# Nanobody mutations against a YCII-related domain-containing protein

The target was the YCII-related domain-containing protein from a Chloroflexota bacterium.

Target sequence: MAKYMFLQYVDESKAPRPGTPELQQQIDAFARYLEEVQAAGVFLNGDPCQPSASGFSVTAHDGQAKTTNGPMHPQSPWLNGYFVLDCKDREEAGRWAAKNPAAKGGTVEVHPILSLM

Starting nanobody, numbered sequentially along the chain: EVQLVESGGGLVQPGGSLRLSCAASGFNFRYYAMSWVRQAPGKGLEWIGRINFKGDTDYNPSLKSLVTISRDNSKNTLYLQMNSLRAEDTATYYCARGPPFLFGPPPDIRYMDYWGQGTTVTVSS

A model of the two together, with the target as the first chain:
């Protein structure tokens, strides 16, 4: 068993509009995904992010900090949340990433987390 | 069908406290973020706060000291505790369903897909 960090990248410009069937379908898909990872006992933690425009990056060089507002990459897709699953191996982690609705119109980036010590 | 029914509104004196409830049905309540929103007479909607599926809360900074949001997933019920009420807190209070945990961005009333009918709170001496 190992921990894997999953980063959800989505195209905010293609988000379904409020009050549409497309939004409801996407909401239901995320609710089903959450039910599945919890029922499988693999879910450890996660949180959604605020819109990508509220993010910022800091690079410190020779004692000076430079802040760049907005997402680090200027093009969609942008990070909108993360979660951590306790998976048997990379193949299981990949199966969970593929099931995440964000993988359909965006990308789920998966990183194995270094184990204890 | 998704239904949200607010209750617990009424007349309260300035400085008083009130607890509102929102009974949810027709969906798996525990996996959704839930919000409270209010509308004072003749004003626009004002977001009060939200609670996610894990019980973490996020509040409108101007209201944070006056309100506490909680949920009881076993009863499919969302709560709003309000303290130290003022005349300016007179409003219709709505509960609204937000997106499920991994869907996306934080409180934007445009992503609240189902709303209750509201319960009216009047703060008056």
């Amino acid at each position: 068993m190992a921990k894997y960090m999953f980063l959800q990248y989505v195209d905010e410009s293609k988000a379904p509009r409020p009050g549409t069937p497309e939004l409801q379908q996407q909401i239901d898909a995320f609710a089903r995904y959450l039910e599945e990872v919890q029922a499988a006992g693999v879910f450890l933690n996660g949180d959604p992010c605020q819109p990508s425009a509220s993010g910022f990056s800091v690079t410190a060089h020779d004692g000076q900090a430079k802040t760049t507002n907005g997402p680090m990459h200027p093009q969609s897709p942008w990070l909108n949340g993360y979660f951590v699953l306790d998976c048997k191996d990379r193949e299981e982690a990949g199966r969970w990433a593929a099931k995440n609705p964000a993988a359909k119109g965006g990308t789920v980036e998966v990183h194995p987390i270094l184990s204890l010590m | 069908e998704v239904q949200l029914v607010e209750s617990g509104g009424g007349l309260v004196q300035p400085g008083g406290s009130l607890r509102l409830s929102c009974a949810a049905s027709g969906f798996n309540f525990r996996y959704y973020a839930m919000s409270w929103v209010r509308q004072a007479p003749g004003k626009g909607l004002e977001w009060i706060g939200r609670i996610n599926f894990k019980g973490d809360t996020d509040y409108n900074p101007s209201l944070k000291s006056l309100v506490t949001i909680s949920r009881d997933n076993s009863k499919n019920t969302l709560y709003l505790q309000m303290n130290s009420l003022r005349a300016e807190d007179t409003a219709t209070y709505y509960c609204a369903r937000g997106p499920p945990f991994l869907f996306g961005p934080p409180p934007d009333i445009r992503y609240m897909d189902y709303w209750g009918q509201g319960t009216t709170v009047t703060v008056s001496s």

All structures and effects on binding described here were computed, not measured in experiments.

## L102D

Predicted binding deteriorated after L102D. In the starting binder, Leu102 of CDR3 lay against the target's Gln8, Phe30, Tyr33 and Phe83, with its backbone hydrogen-bonded to Gln8. The variant could not be placed reliably, plausibly because a carboxylate is costly to bury among aromatic rings.

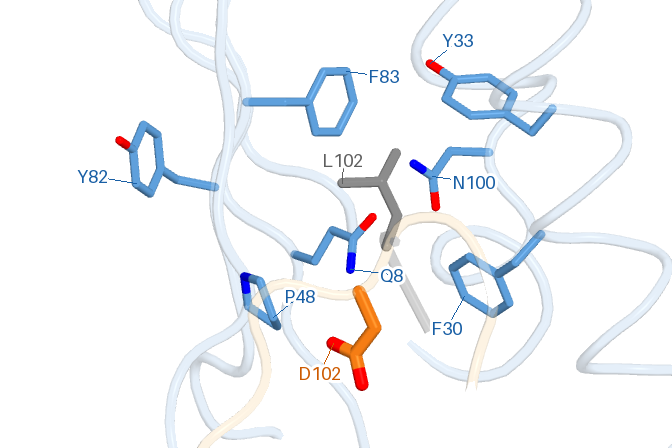
L102D on the earlier pose near target Gln8, Phe30, Tyr33 and Phe83, with the old side chain gray, the new one orange and target residues blue. In every panel, a dashed line is a polar contact in that particular model; some don't hold up in repeat predictions, and the text doesn't count them.

## F53S

F53S made the nanobody a worse predicted binder than the starting design. Its CDR2 residue Phe53 had rested on the target's Phe43, and with serine no dependable pose emerged. Serine was probably too small to cover that nonpolar surface.

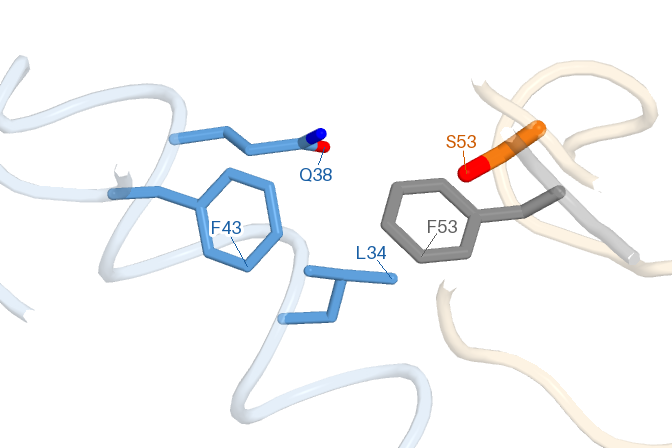
F53S beside target Leu34, Gln38 and Phe43.

## N28D, Y32R and Y111E

In the mutant with N28D, Y32R and Y111E, modelled binding was diminished. In the starting CDR1, Asn28 had hydrogen-bonded to target Glu35 and Tyr32 had touched target Ala31, while Tyr111 in CDR3 had covered target Leu23. The new pose was uncertain. Repulsion from Glu35 or charges on nonpolar contacts could have been responsible.

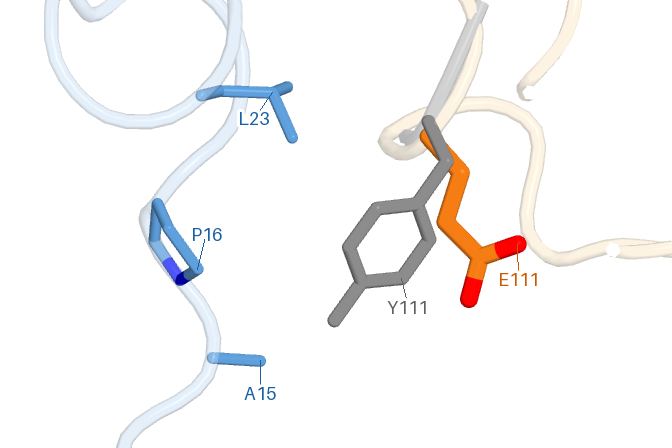
Y111E on the earlier pose, near target Ala15, Pro16 and Leu23.

## R97Y and R110Q

Computed binding fell below that of the start after R97Y and R110Q. Of these CDR3 residues, Arg97 had only grazed target Gln24, whereas Arg110 had lain against target Pro18. The variant removed positive charge but gave no trustworthy pose, leaving the cause unclear.

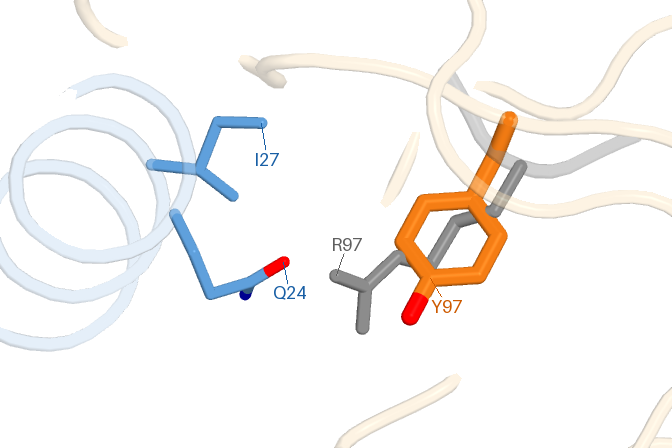
R97Y on the earlier pose, near target Gln24 and Ile27.

## N28S and L102S

N28S and L102S together were predicted to make binding worse, so the starting design remained the running best. No reliable complex was found. Serine may have been too short to keep binder Asn28's hydrogen bond to target Glu35, and losing Leu102 may have left target Phe30 and Phe83 uncovered.

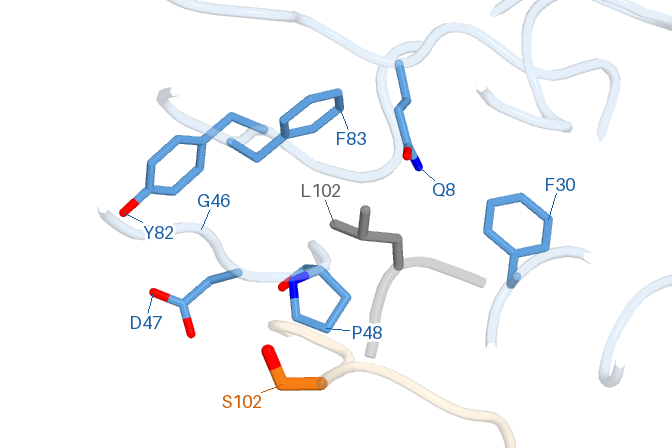
L102S on the earlier pose, near target Gln8, Phe30 and Phe83.

## F101W, L102G and P105Y

The mutant with F101W, L102G and P105Y showed greatly enhanced predicted binding and became the running best. In CDR3, Phe101 had contacted target Leu34, Phe43 and Gly46 through Pro48. Trp101 kept the latter stretch and reached target Phe30 and Phe83, formerly covered by Leu102, while Gly102 only brushed target Pro48, Cys49 and Asn80. Tyr105 met target Pro51, where proline had made no lasting contact.

Elsewhere, binder Arg97 gained a salt bridge to target Asp28, Tyr114 a hydrogen bond to target Gln24, and Tyr31 contact with target Ala31, while Phe103 left target Leu23 and Phe30. The large indole may have taken over leucine's role, with glycine making room, but no mutation was tested alone.

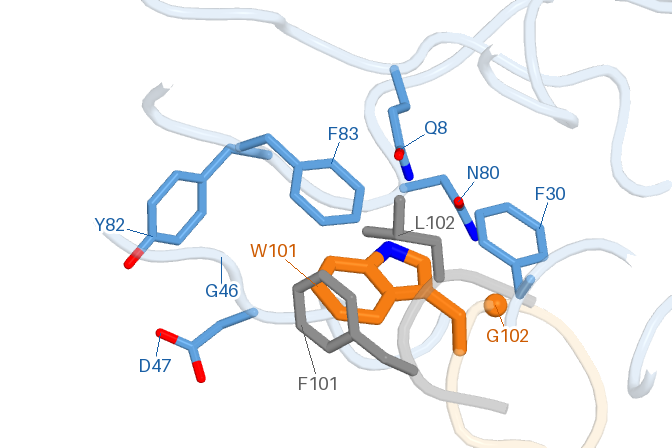
F101W and L102G, with the old binder laid onto the new pose, near target Phe30, Gly46, Asp47 and Phe83.

## G104S

Predicted binding deteriorated sharply from the running best after G104S. Gly104 in CDR3 had no persistent target contact and the variant had no dependable pose, so contacts did not explain the loss. The loop may need a backbone shape or tight fit that only glycine allows.

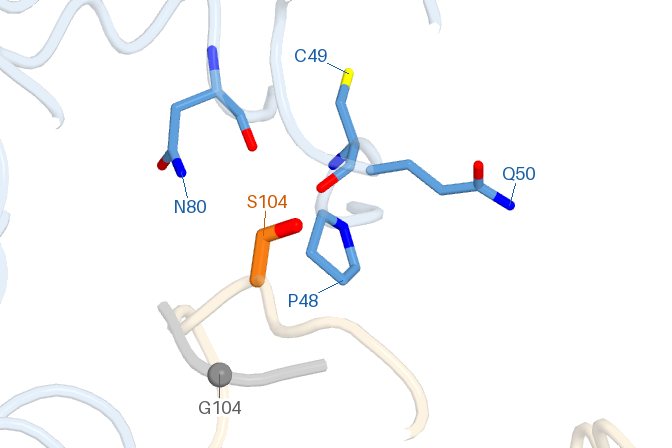
G104S on the earlier pose, near target Pro48, Cys49, Gln50 and Asn80.

## G98F

G98F made modelled binding far worse. Gly98 in CDR3 had skimmed target Ile27, and phenylalanine found no stable partner. The binder also lost the Arg97 salt bridge to target Asp28, Tyr31's contact with target Ala31 and Asp113's with target Ile27. The bulky ring probably disturbed the base of the loop.

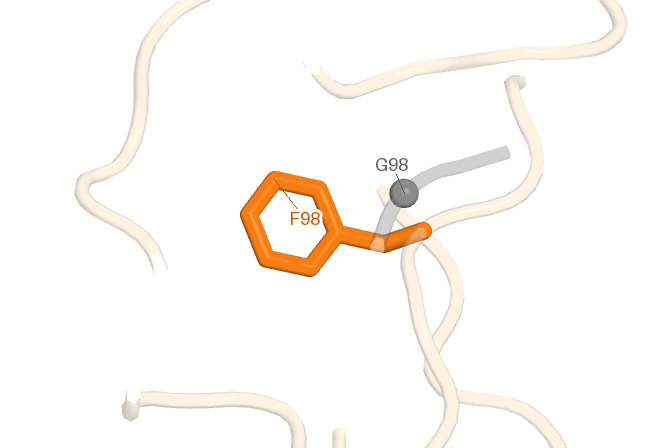
G98F, with no target residue close enough to be drawn.

## P100G

In mutant P100G, computed binding was enhanced, and the mutation was carried forward. Pro100 in CDR3 had sat against target Ile27 and Phe30, whereas glycine only grazed target Pro48. However, binder Tyr32 gained contact with target Asp28, and binder Asp113 with target Gln24. A freer backbone may have let these neighbours settle against the target helix.

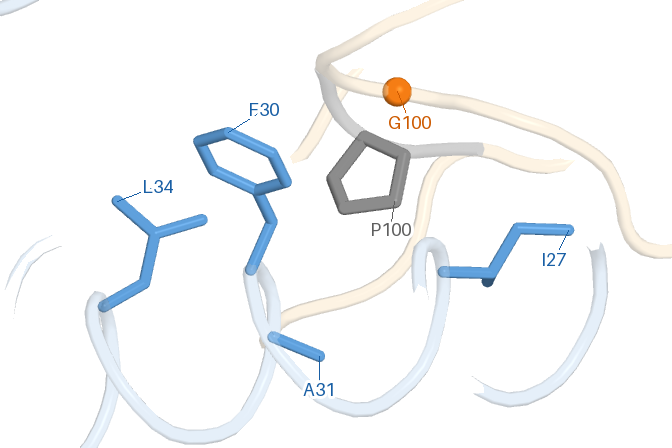
P100G beside target Ile27, Phe30, Ala31 and Leu34.

## K54D, G98R and G100H

Expected binding dropped steeply after K54D, G98R and G100H, and the pose became unreliable. Lys54 in CDR2 had formed a salt bridge with target Asp47 and hydrogen bonds to target Asn45 and the Gly46 backbone. Aspartate would likely repel Asp47, and large replacements for the CDR3 glycines could have added crowding.

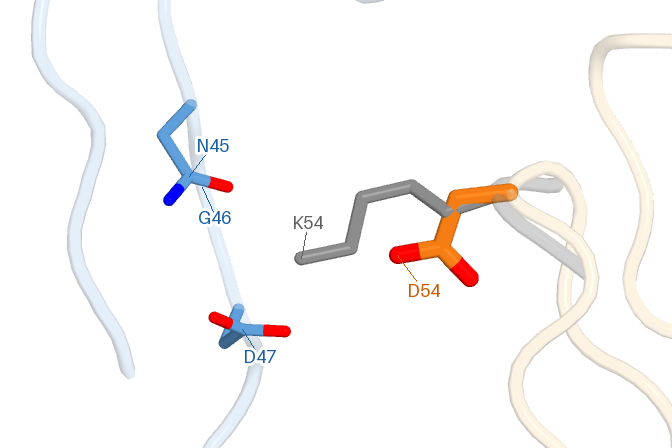
K54D on the earlier pose, near target Asn45, Gly46 and Asp47.

## Y31L and P107G

Y31L and P107G made the nanobody a better predicted binder, and both joined the running best. Leu31 in CDR1 covered target Ala31, Leu34 and Glu35 as tyrosine had, and CDR3 position 107 made no lasting contact before or after.

Elsewhere, binder Gly102 gained a backbone hydrogen bond to target Asn80, and Pro106 met target Gln50. Binder Tyr32, Pro99 and Trp101 lost packing against target Asp28, Ile27 and Leu34, respectively. CDR3 may have resettled, though either mutation could have driven the gain.

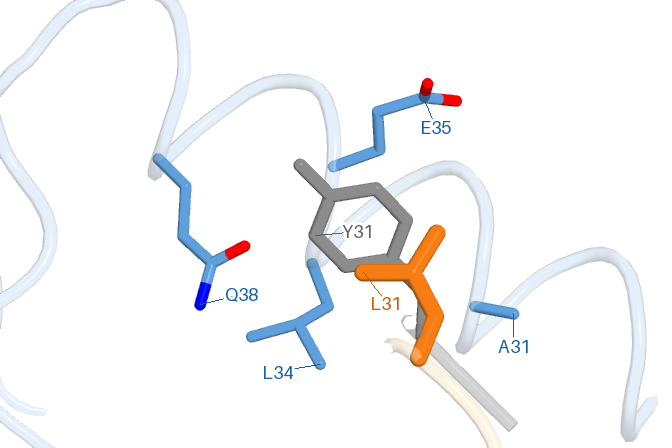
Y31L beside target Ala31, Leu34, Glu35 and Gln38.

## R30P and Y111D

With R30P and Y111D, modelled binding was diminished. Proline removed the hydrogen bond from CDR1's Arg30 to target Gln38. Binder Asp111 only brushed target Pro18, Leu23 and Ile27, whereas tyrosine had packed against Pro18 and Leu23. A short, charged side chain probably suited that nonpolar patch poorly, though either loss could have mattered.

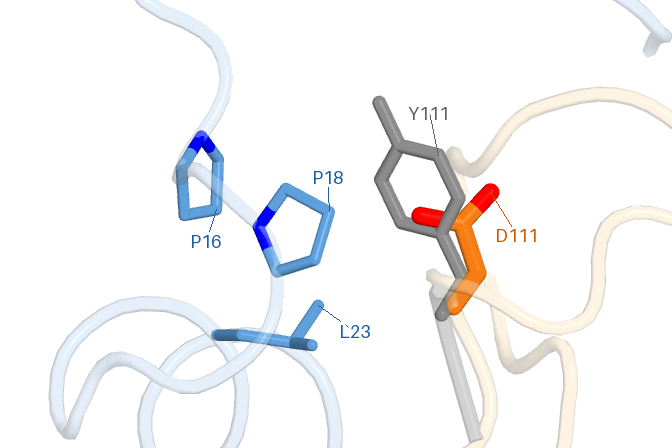
Y111D beside target Pro16, Pro18 and Leu23.

## R97Y, Y105A and P106D

Predicted binding deteriorated greatly after R97Y, Y105A and P106D. Binder position 97 traded its salt bridge with target Asp28 for packing and a hydrogen bond at target Gln24. Ala105 scarcely reached target Gln50 and Pro51. New hydrogen bonds from binder Asp106 to Gln50 and a salt bridge from binder Arg30 to target Glu35 did not compensate. The lost Asp28 pairing was a plausible cause, but was not isolated.

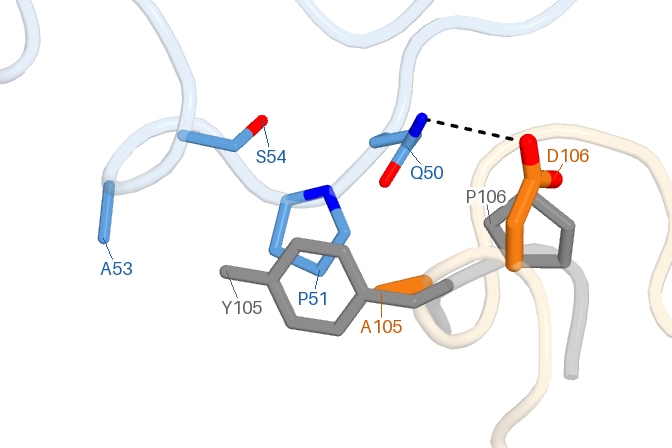
Y105A and P106D beside target Gln50, Pro51, Ala53 and Ser54.

## Y111F

Y111F made little difference to computed binding and was not kept. Phenylalanine covered target Pro18 and Leu23 just as tyrosine had, suggesting that the ring mattered at this CDR3 position and the hydroxyl was dispensable.

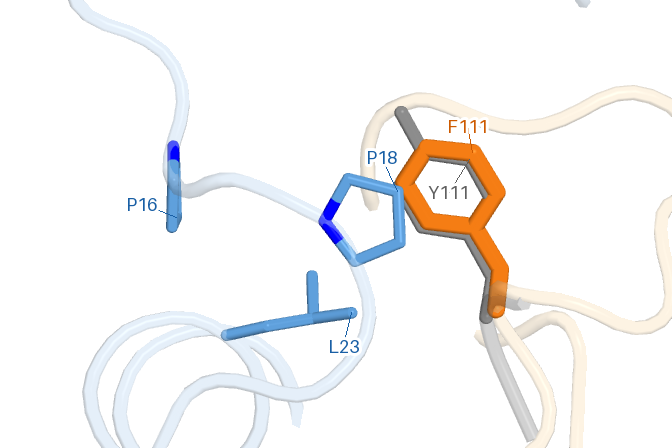
Y111F beside target Pro16, Pro18 and Leu23.

## F53H and P106I

In the mutant with F53H and P106I, predicted binding was preserved, and the running best stood. Binder His53 kept contact with target Leu34, lost target Phe43 and hydrogen-bonded to the target's Gly46 backbone. Ile106 stayed against target Gln50 and added a backbone hydrogen bond to it.

Binder Asn52 gained a hydrogen bond to target Asp47, while Lys54 lost its bond to target Gly46 and Gly102 its bond to target Asn80. Gains and losses may have cancelled.

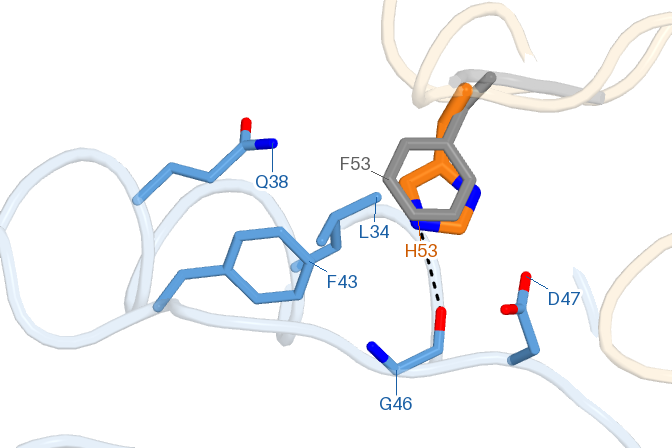
F53H beside target Leu34, Phe43, Gly46 and Asp47.

## Y105G

Modelled binding remained comparable after Y105G, which was not carried forward. Binder Tyr105 had lain on target Gln50 and Pro51, and glycine hardly reached Pro51. The ring therefore seemed to contribute little, making its removal a less likely cause of the loss with R97Y, Y105A and P106D.

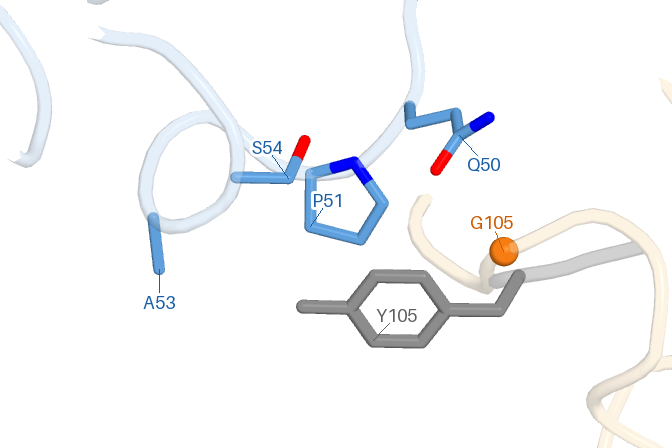
Y105G beside target Gln50, Pro51, Ala53 and Ser54.

## P106Y

P106Y left the nanobody's predicted binding about the same and was not adopted. Like isoleucine, tyrosine kept the contact with target Gln50 and added a backbone hydrogen bond. Replacing proline frees a backbone NH, but neither that nor the larger ring brought an evident benefit.

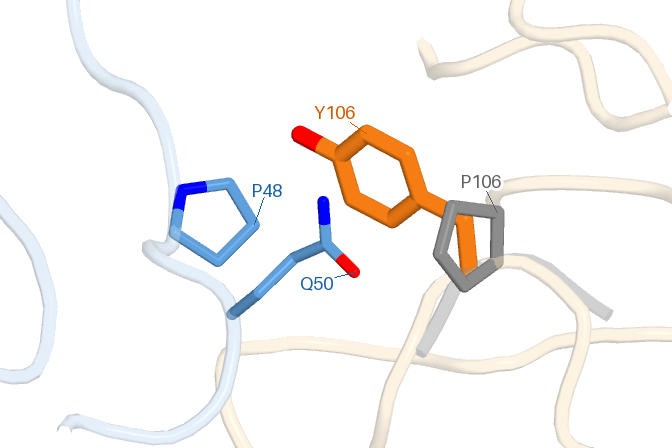
P106Y beside target Pro48 and Gln50.

## K54L

In mutant K54L, computed binding was diminished. Leucine only grazed target Asn45 and Gly46, giving up lysine's hydrogen bonds there and its salt bridge with target Asp47. A new hydrogen bond from binder Asn52 to Asp47 did not make up the difference, suggesting that this site favors a positively charged donor.

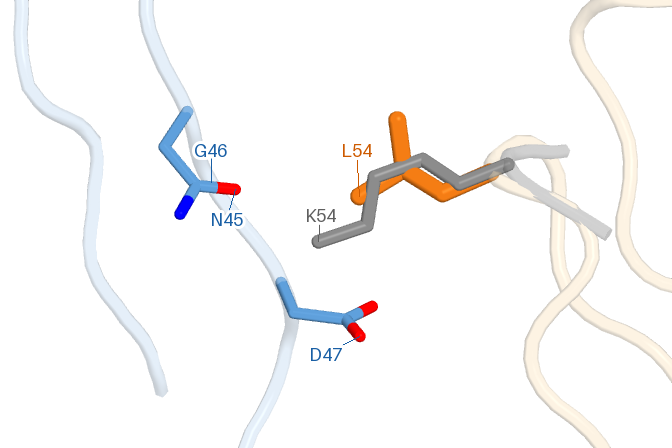
K54L beside target Asn45, Gly46 and Asp47.

## The final design and what the predictions favor

The best design carried Y31L, P100G, F101W, L102G, P105Y and P107G. It had a confidently modelled interface and was predicted to bind far better than the start.

Final sequence: EVQLVESGGGLVQPGGSLRLSCAASGFNFRLYAMSWVRQAPGKGLEWIGRINFKGDTDYNPSLKSLVTISRDNSKNTLYLQMNSLRAEDTATYYCARGPGWGFGYPGDIRYMDYWGQGTTVTVSS

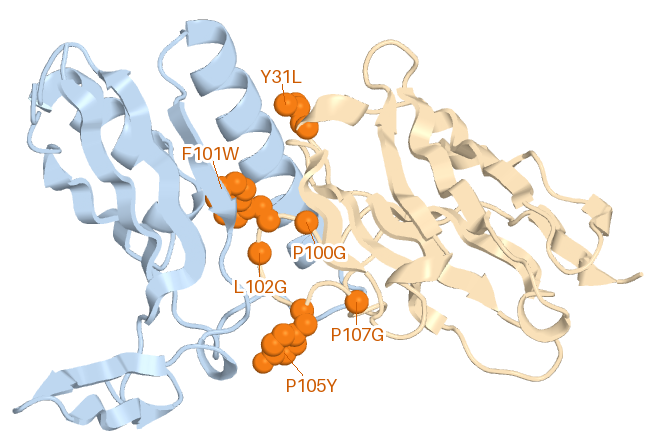
The final complex, with the target pale blue, the binder pale orange and side chains that differ from the start as orange spheres.

The predictions favored a large nonpolar group against target Phe30 and Phe83, supplied here by binder Trp101 next to Gly102. They also favored a ring at binder position 53, near target Leu34 and Phe43, and another at 111, on target Pro18 and Leu23. Leucine at binder position 31 fitted the target helix. Positive side chains suited the target's acids, with binder Lys54 facing Asp47 and, on less direct evidence, Arg97 facing Asp28.

Within CDR3, glycine was favored at 98, 100 and 104, and accompanied gains at 102 and 107. Positions 105 and 106 tolerated quite different side chains. The predictions argued against enlarging Gly98 or Gly104, shrinking Phe53 to serine, removing the charge of Lys54, or placing acids on the nonpolar patches facing binder positions 102 and 111.